# Mutations at the interface between a nanobody and a cytochrome c domain

Target, a cytochrome c domain-containing protein from Bacteroidota: MRFIIIVLCGILIFSSCRNKSKQKNDTVSDNMFMAEVSRVYGFKCAICHGKEGVSVIKTAPNLTESQMTLEERIAIIKYGKTSMPPQKDVLDAKTIKGLALYIERFK

Starting nanobody (VHH): QVQLVESGGGLVQAGGSLRLSCAASGYTSSIIGVGWFRQAPGKEREGVAAYQWFSGFALYADSVKGRFTISRDKGKNTVYLQMDSLKPEDTATYYCAALVDVGGGRQDFHWGQGTQVTVSS

Here is the predicted structure of the unmutated complex.
């Protein structure tokens, strides 16, 4: 088992240069996507949950205190709740997952 | 800049009705949401109604649900709060606030000056 780990670490070191370039391009693309997700949060969420996740109306919970898993948060955004509208018919799955990840930043 | 002016406050007996208006002017194309808030003396300001500008979805505090209705007149850039079955505990200064898109994925609230609502028993 120790020898397998050493060999895998060696392979990762050689992949580092290509991974840095790919990781940098993926990071730029991810930043552009998350900027668009931030805009969607403004348009869809912020009037109730606040621009930083501190709700402005008690019917909407504070997102800064959420204990939900990522999967639970995705499901609530997708399907809604009694007092929260569903997004599955107006946002694609990538954007819904992006919102769920964006909301983790408020913690 | 967006400017907001509230009107329609006043003195009303319990069980009565009032309609508050929030007239928006200036750079109103940046508005993405409007809320009504209230603050009673010695209390924290609380949100009572929220309105998503483009979808028309409205959310209410439990204390006002079924009695208050938020609506919008697109032609006048005016948001209303219809308040029915008013109670003495609804006595407060009422503020409208617009959530505006300021670019770069950021938002800001712009607040009106407030209008007094007093509900006598």
């Amino acid at each position: 088992m120790r020898f397998i780990i050493i060999v895998l670490c060696g392979i990762l070191i050689f992949s580092s240069c290509r991974n840095k370039s790919k990781q940098k391009n993926d990071t730029v693309s991810d930043n552009m996507f998350m900027a668009e997700v931030s805009r969607v949060y403004g348009f869809k969420c912020a009037i109730c949950h606040g621009k930083e996740g501190v709700s402005v109306i008690k019917t909407a919970p504070n997102l800064t205190e959420s204990q939900m898993t990522l999967e639970e948060r995705i499901a609530i955004i997708k399907y809604g709740k009694t007092s929260m509208p569903p997004q599955k018919d107006v946002l694609d799955a990538k954007t819904i997952k992006g919102l769920a990840l964006y909301i983790e930043r408020f913690k | 800049q967006v400017q907001l002016v509230e009107s329609g406050g006043g003195l009303v007996q319990a069980g009565g009705s009032l309609r508050l208006s929030c007239a928006a002017s200036g750079y109103t194309s940046s508005i993405i949401g409007v809320g009504w808030f209230r603050q009673a003396p010695g209390k924290e300001r609380e949100g009572v109604a929220a309105y998503q500008w483009f979808s028309g979805f409205a959310l209410y505090a439990d204390s006002v649900k079924g009695r208050f209705t938020i609506s919008r007149d697109k032609g006048k850039n005016t948001v209303y709060l219809q308040m029915d079955s008013l109670k003495p505990e609804d006595t407060a200064t009422y503020y409208c606030a617009a959530l505006v898109d300021v670019g770069g994925g950021r938002q800001d609230f712009h607040w009106g000056q407030g209008t007094q609502v007093t509900v006598s028993s």

The site on the target combines a helical surface, including Ser38, Arg39 and Tyr41 to Lys44, with loops bearing Ala46, Ile47, Cys48, Lys51, Val56, Ile57, Thr59 and Pro85. Numbering is sequential along each chain and follows no antibody scheme. All structures are computed, and every effect comes from comparing predicted interfaces, not from measurement.

Mutations are always in the nanobody. Each mutant is made from, and compared with, the working design, meaning the best one up to that point.

## Around target Ile47 and the adjoining helix

The first mutant is G33Y + A50W + Q107S. Gly33 grazes target Ile47, Ala50 packs against it, and Gln107 lies on target Gly42 while making a backbone hydrogen bond to Lys51. The predicted effect is strongly negative, and no reliable pose emerges. Two large rings may crowd Ile47, though the loss of Gln107 could also contribute.

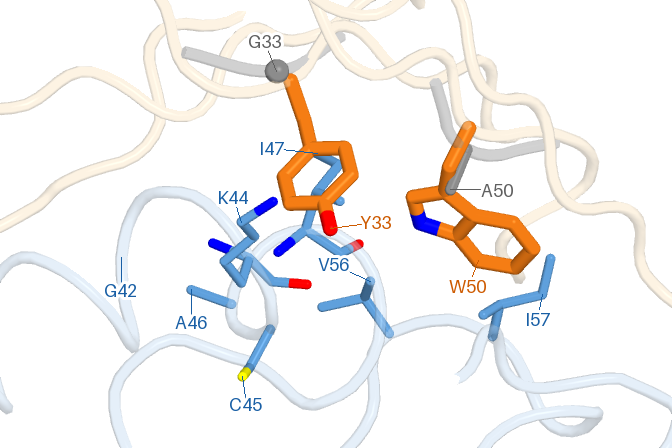
A50W and G33Y, laid onto the earlier design's pose near target Ala46, Ile47 and Val56, with old side chains gray, new ones orange and target residues blue. Throughout, dashed lines are the polar contacts of just the one model drawn; some don't hold up in repeat predictions, and the text doesn't count them.

A50N + L59I + F109Y alters Ala50, on target Ile47; Leu59, on target Cys48, Ile57 and Thr59; and Phe109, on target Ile47 and Val56. Here too the predicted effect is strongly negative. Asn50 gains a hydrogen bond to the Ile47 backbone and Ile59 keeps the same partners, but Tyr109 only skims the target. The pose shifts, and binder Phe54 leaves target Phe43. The new bond apparently cannot offset the lost packing.

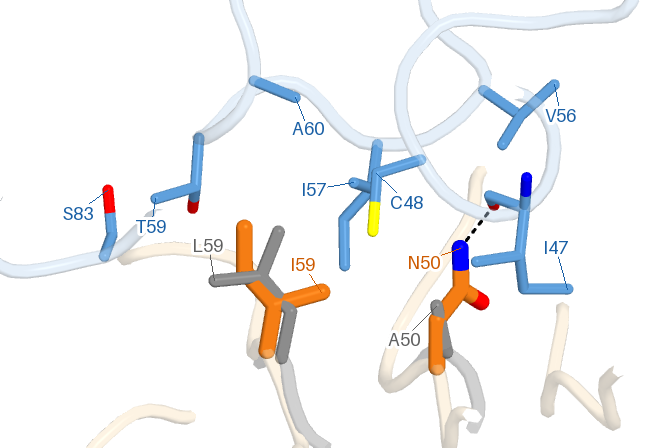
L59I and A50N with target Ile47, Cys48, Ile57 and Thr59.

In I32F + G35N + Q107F, the outgoing residues are Ile32, which rests on target Gly42 and Phe43; Gly35, which brushes target Ile47; and Gln107, beside target Gly42 and Lys51. The predicted effect is positive, and this becomes the working design. Phe32 keeps the same partners, Asn35 packs on Ile47 and hydrogen-bonds to its backbone, and Phe107 spreads over Tyr41, Gly42, Ala46 and Lys51, although binder Ala50 loses its packing. Flat rings plausibly suit a helix face left open by a glycine, but this mutant cannot apportion the credit.

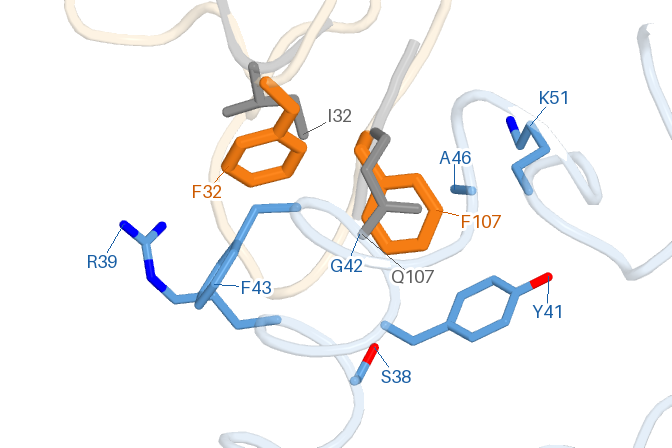
Q107F and I32F with target Tyr41, Gly42, Phe43, Ala46 and Lys51.

F32V + Q52D + F107W replaces both new phenylalanines on the target helix, along with Gln52, which packs on target Lys44 and hydrogen-bonds to its backbone. A large negative effect is predicted. With no dependable pose, contacts offer no explanation, although aspartate would be unable to donate a hydrogen bond as glutamine can.

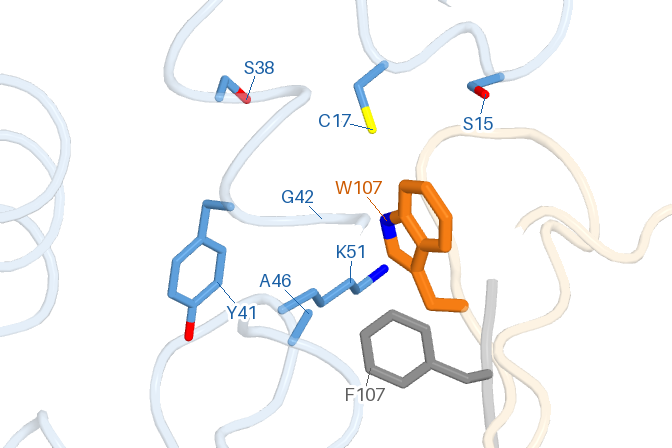
F107W with target Ser38, Tyr41, Gly42, Ala46 and Lys51.

## CDR2, CDR3 and the target loops

Y51M changes a CDR2 tyrosine that hardly reaches target Ile47. The predicted effect is neutral, and the working design keeps Tyr51. Methionine makes the same marginal contact, suggesting that this side chain contributes little directly to the interface.

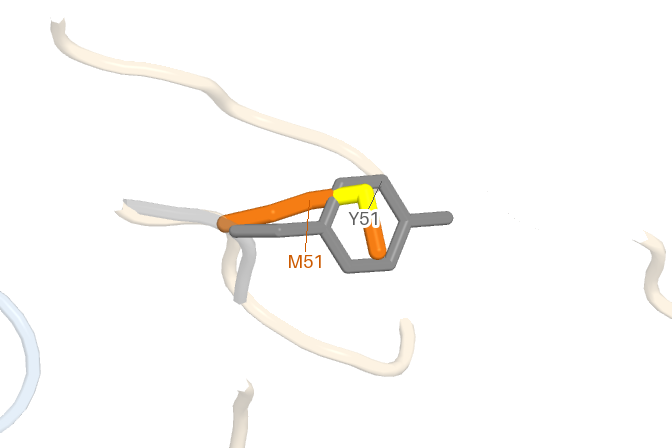
Y51M, with no target residue close enough to be drawn.

Next comes F57V + L59I + L99I. Phe57 lies against target Pro85, Leu59 against target Cys48 and Thr59, and Leu99 against target Ala46 and Ile47. Together they have a strongly negative predicted effect. Val57 has no stable contact, Ile59 retains only Cys48, and Ile99 keeps its partners. Binder Ala50 regains Ile47, but Phe109 loses target Val56. These side chains, all branched close to the backbone, may cover the loops less well.

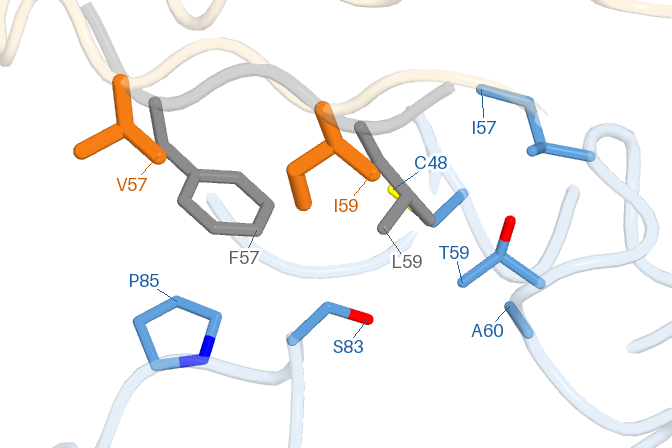
L59I and F57V with target Cys48, Thr59 and Pro85.

F109W enlarges the CDR3 ring that sits on target Ile47 and Val56. Its predicted effect is positive, and Trp109 is carried into the working design. The indole keeps both contacts and also reaches target Lys51. As the only mutation, it accounts for the gain, probably by extending hydrophobic cover to the lysine's aliphatic stem.

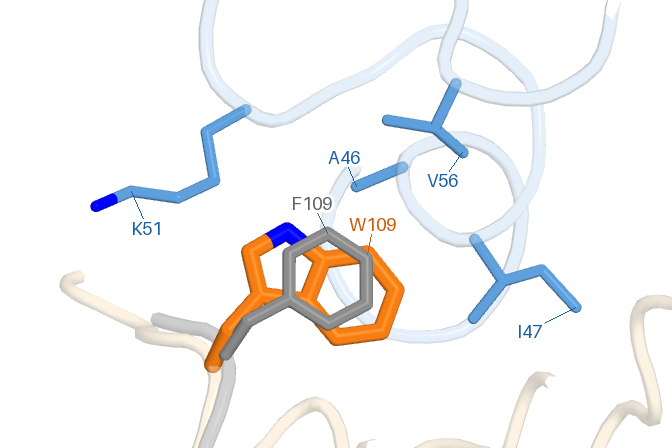
F109W with target Ala46, Ile47, Lys51 and Val56.

## The helix face and its neighboring loops

F32L removes a ring that now contacts target Arg39 as well as Gly42 and Phe43. The predicted effect is negative. Leu32 holds Gly42 and Phe43 but misses Arg39. In CDR3, Phe107 also loses target Tyr41 and Ala46, and Trp109 loses Lys51. Phe32 therefore seems to help seat the neighboring loop in addition to making its own contacts.

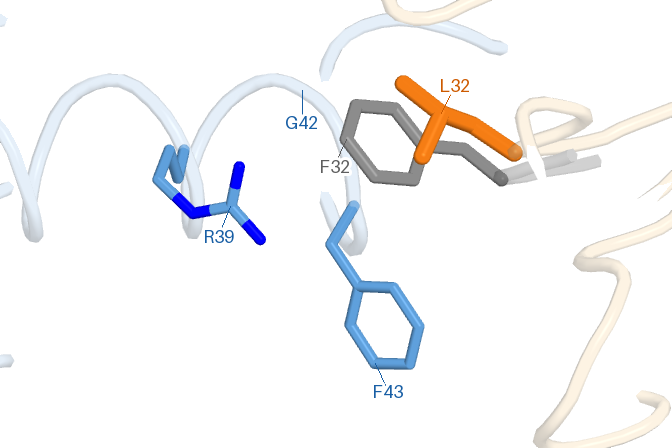
F32L with target Arg39, Gly42 and Phe43.

G33F + L99M + F107Y involves Gly33, at the edge of target Ile47; Leu99, on target Ala46 and Ile47; and Phe107, across target Tyr41, Gly42, Ala46 and Lys51. The effect is predicted to be strongly negative, with no credible placement of the nanobody. A ring at position 33 again accompanies loss of the pose, which hints at limited room without isolating the cause.

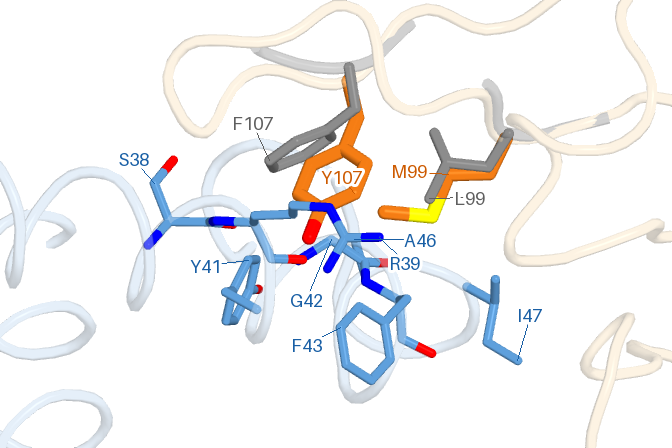
F107Y and L99M, laid onto the earlier design's pose near target Tyr41, Gly42, Ala46 and Ile47.

Y51M + F57Y + F107W combines changes to the peripheral Tyr51, to Phe57 on target Pro85, and to Phe107 on the target helix. The predicted effect is negative and large. Yet Tyr57 keeps Pro85 and adds a hydrogen bond to the target Ser83 backbone, while Trp107 adds packing on Ser38 and a backbone bond to Lys51. Meanwhile, binder Gln52 loses its bond to the target Phe43 backbone, and Trp109 loses Lys51. Since Y51M alone was neutral earlier, the enlarged rings are likelier causes, perhaps by displacing their neighbors.

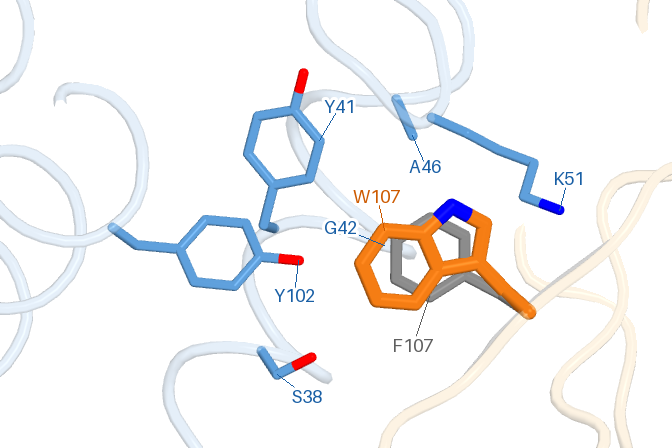
F107W with target Ser38, Tyr41, Gly42, Ala46, Lys51 and Tyr102.

In F32L + N35G + S55G, Phe32 starts on target Arg39, Gly42 and Phe43, Asn35 is bonded to the target Ile47 backbone, and Ser55 has no lasting contact. A negative effect is predicted. Leu32 again misses Arg39, Gly35 gives up the hydrogen bond, and Gly55 stays out of contact. Binder Gly47 loses its backbone bond with target Val56, and Phe107 loses Ala46. F32L alone is also negative, so the importance of Asn35 remains unresolved.

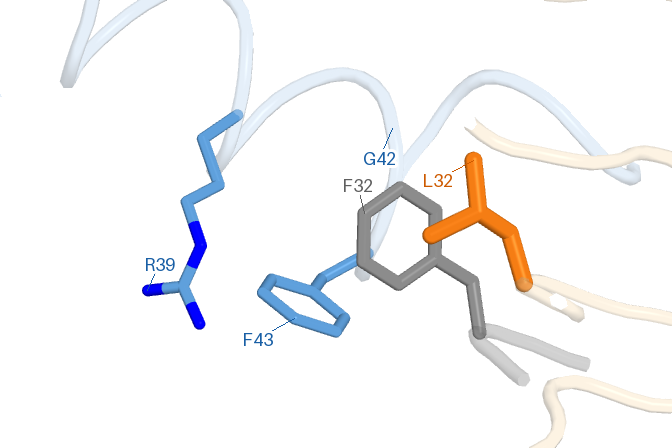
F32L with target Arg39, Gly42 and Phe43.

Y51D + G105R + F107I places charges at Tyr51, barely in reach of target Ile47, and at Gly105, whose backbone bonds to target Ser38. It also replaces the Phe107 ring on the helix. The predicted effect is strongly negative, and the pose cannot be established. Arginine might disturb a loop shape that depends on glycine, but no contacts are available to test this.

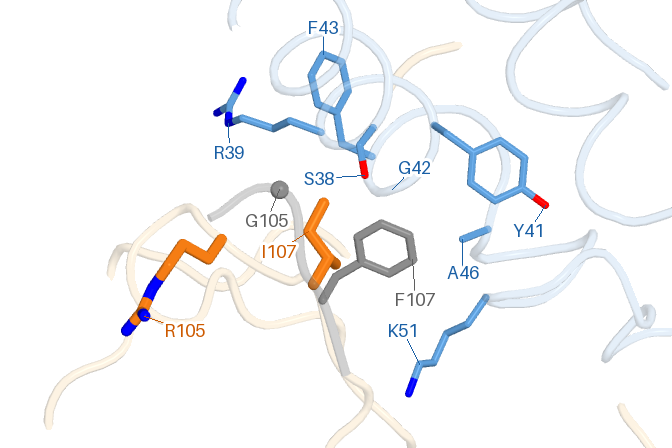
F107I and G105R, laid onto the earlier design's pose near target Ser38, Arg39, Tyr41 and Gly42.

F57I + F107G + D108G substitutes Phe57 on target Pro85, Phe107 on the helix, and Asp108, which forms a salt bridge with target Lys51. This combination has a large negative predicted effect. Ile57 still meets Pro85, but Gly107 offers only a backbone bond to Lys51 and Gly108 scarcely touches it. Binder Gly47, Gln52 and Gly105 also lose their hydrogen bonds to the target. Adjacent glycines probably loosen CDR3 while removing both packing and charge pairing.

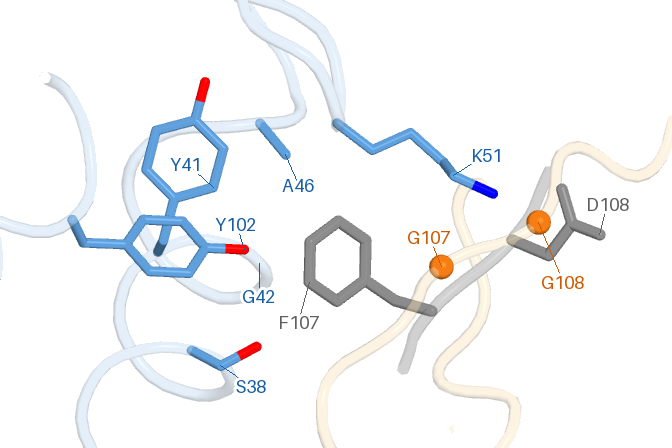
F107G and D108G with target Tyr41, Gly42, Ala46 and Lys51.

F107R changes only the ring covering target Tyr41, Gly42, Ala46 and Lys51. The predicted effect is negative. Arg107 hydrogen-bonds to target Ser38, Tyr102 and the Lys51 backbone, and still packs on Tyr41 and Lys51. However, it leaves Gly42 and Ala46, and binder Trp109 loses Lys51. Nonpolar cover appears to be worth more here than added hydrogen bonds, and a positive charge near Lys51 may carry a further cost.

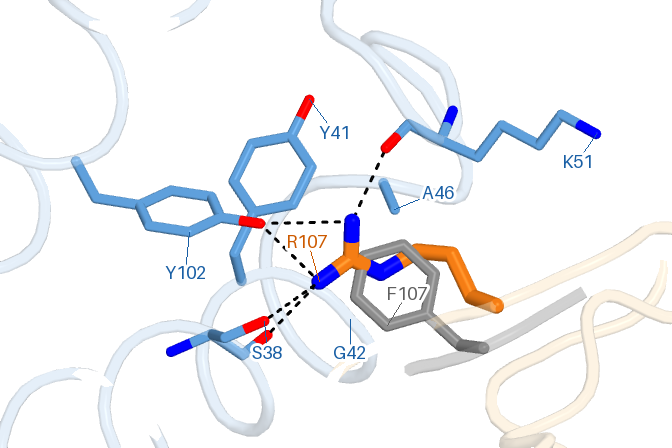
F107R with target Ser38, Tyr41, Gly42, Ala46, Lys51 and Tyr102.

F32H + G33V + F107W alters both phenylalanines flanking target Gly42, plus Gly33 next to target Ile47. For this mutant the predicted effect is strongly negative, and no trustworthy pose results. Each of the three positions has featured in other unfavorable mutants, so none can be singled out.

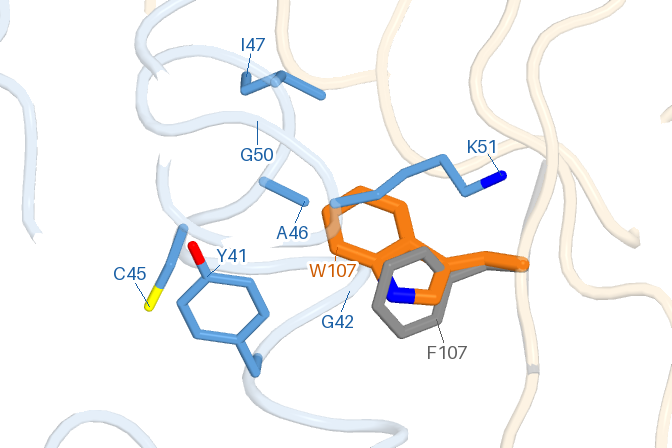
F107W, laid onto the earlier design's pose near target Tyr41, Gly42, Ala46 and Lys51.

## Contacts at target Thr59 and Gly42

L59H puts a polar ring in place of the leucine on target Cys48 and Thr59. The predicted effect is essentially nil, and Leu59 is retained. His59 packs on target Cys48 and Ile57 and hydrogen-bonds to Thr59, which binder Asp62 now also touches. This partly polar patch seems to accept a hydrogen bond in exchange for hydrophobic contact.

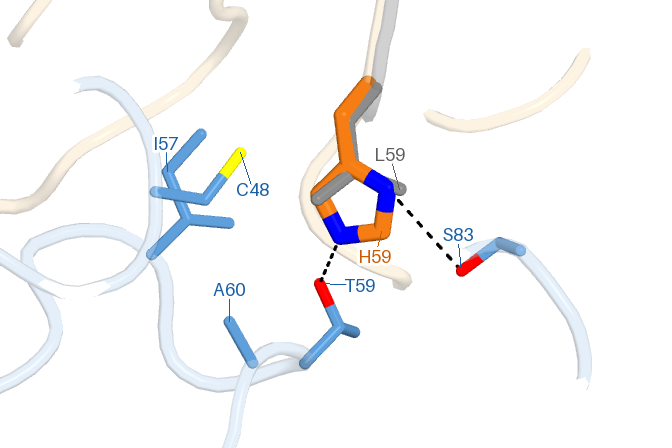
L59H with target Cys48, Ile57 and Thr59.

F32L + N35G + F107E replaces Phe32 and Phe107 on the target helix and Asn35 at the target Ile47 backbone. The predicted effect is strongly negative. Leu32 loses Arg39 and Gly35 loses the hydrogen bond. Glu107 touches Gly42 and Lys51, with a backbone bond to the latter but no salt bridge, and abandons Tyr41 and Ala46. Binder Gln52 gains packing on target Lys44, but Gly47 and Trp109 lose their links to target Val56 and Lys51, respectively. The drop exceeds that of F32L + N35G + S55G, again suggesting that position 107 needs its ring.

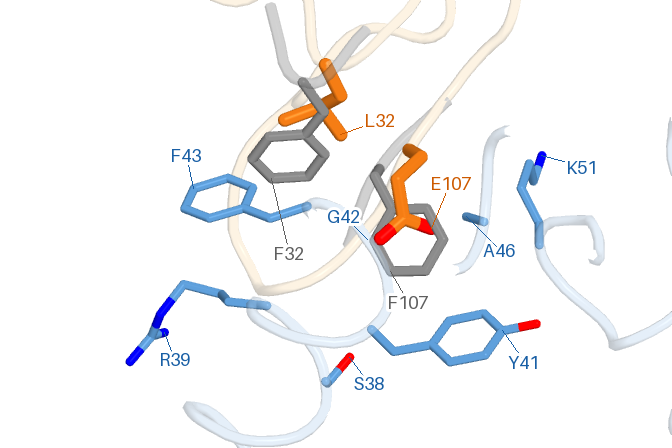
F107E and F32L with target Arg39, Tyr41, Gly42, Phe43, Ala46 and Lys51.

## The interface as a whole

The best design overall carries I32F + G35N + Q107F + F109W. Its predicted effect relative to the start is positive, and its interface is modelled with confidence.

Final nanobody: QVQLVESGGGLVQAGGSLRLSCAASGYTSSIFGVNWFRQAPGKEREGVAAYQWFSGFALYADSVKGRFTISRDKGKNTVYLQMDSLKPEDTATYYCAALVDVGGGRFDWHWGQGTQVTVSS

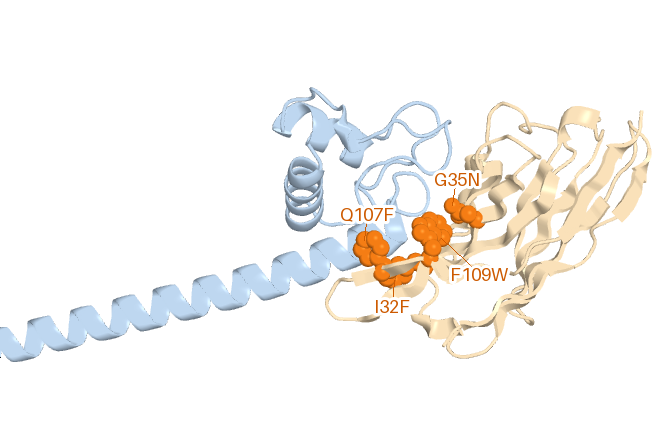
The final complex, with the target pale blue, the nanobody pale orange and side chains that differ from the start as orange spheres.

The predictions favor aromatic cover at three binder positions, each supported by a single-mutation comparison. Phe32 outperforms leucine on target Arg39, Gly42 and Phe43. Phe107 outperforms arginine across target Tyr41, Gly42, Ala46 and Lys51. Trp109 outperforms phenylalanine on target Ile47, Lys51 and Val56.

The favored model surrounds target Ile47 with binder Ala50 and Leu99, with Asn35 bonded to its backbone, and sets binder Phe57 on target Pro85. Binder Asp101 and Asp108 pair with target Arg39 and Lys51, while Gly47, Gln52, Tyr60 and Gly105 supply further hydrogen bonds. None of these roles is tested in isolation. Binder position 51 tolerates methionine, and position 59 accepts histidine about as well as leucine.

The predictions argue against trading the phenylalanines on the helix for smaller or charged side chains. Enlarging Gly33 or Ala50, or placing tryptophan at 107, also looks risky, although that evidence comes only from combined mutations. Above all, the models favor close nonpolar packing around target Gly42 and Ile47 over extra hydrogen bonds gained at its expense.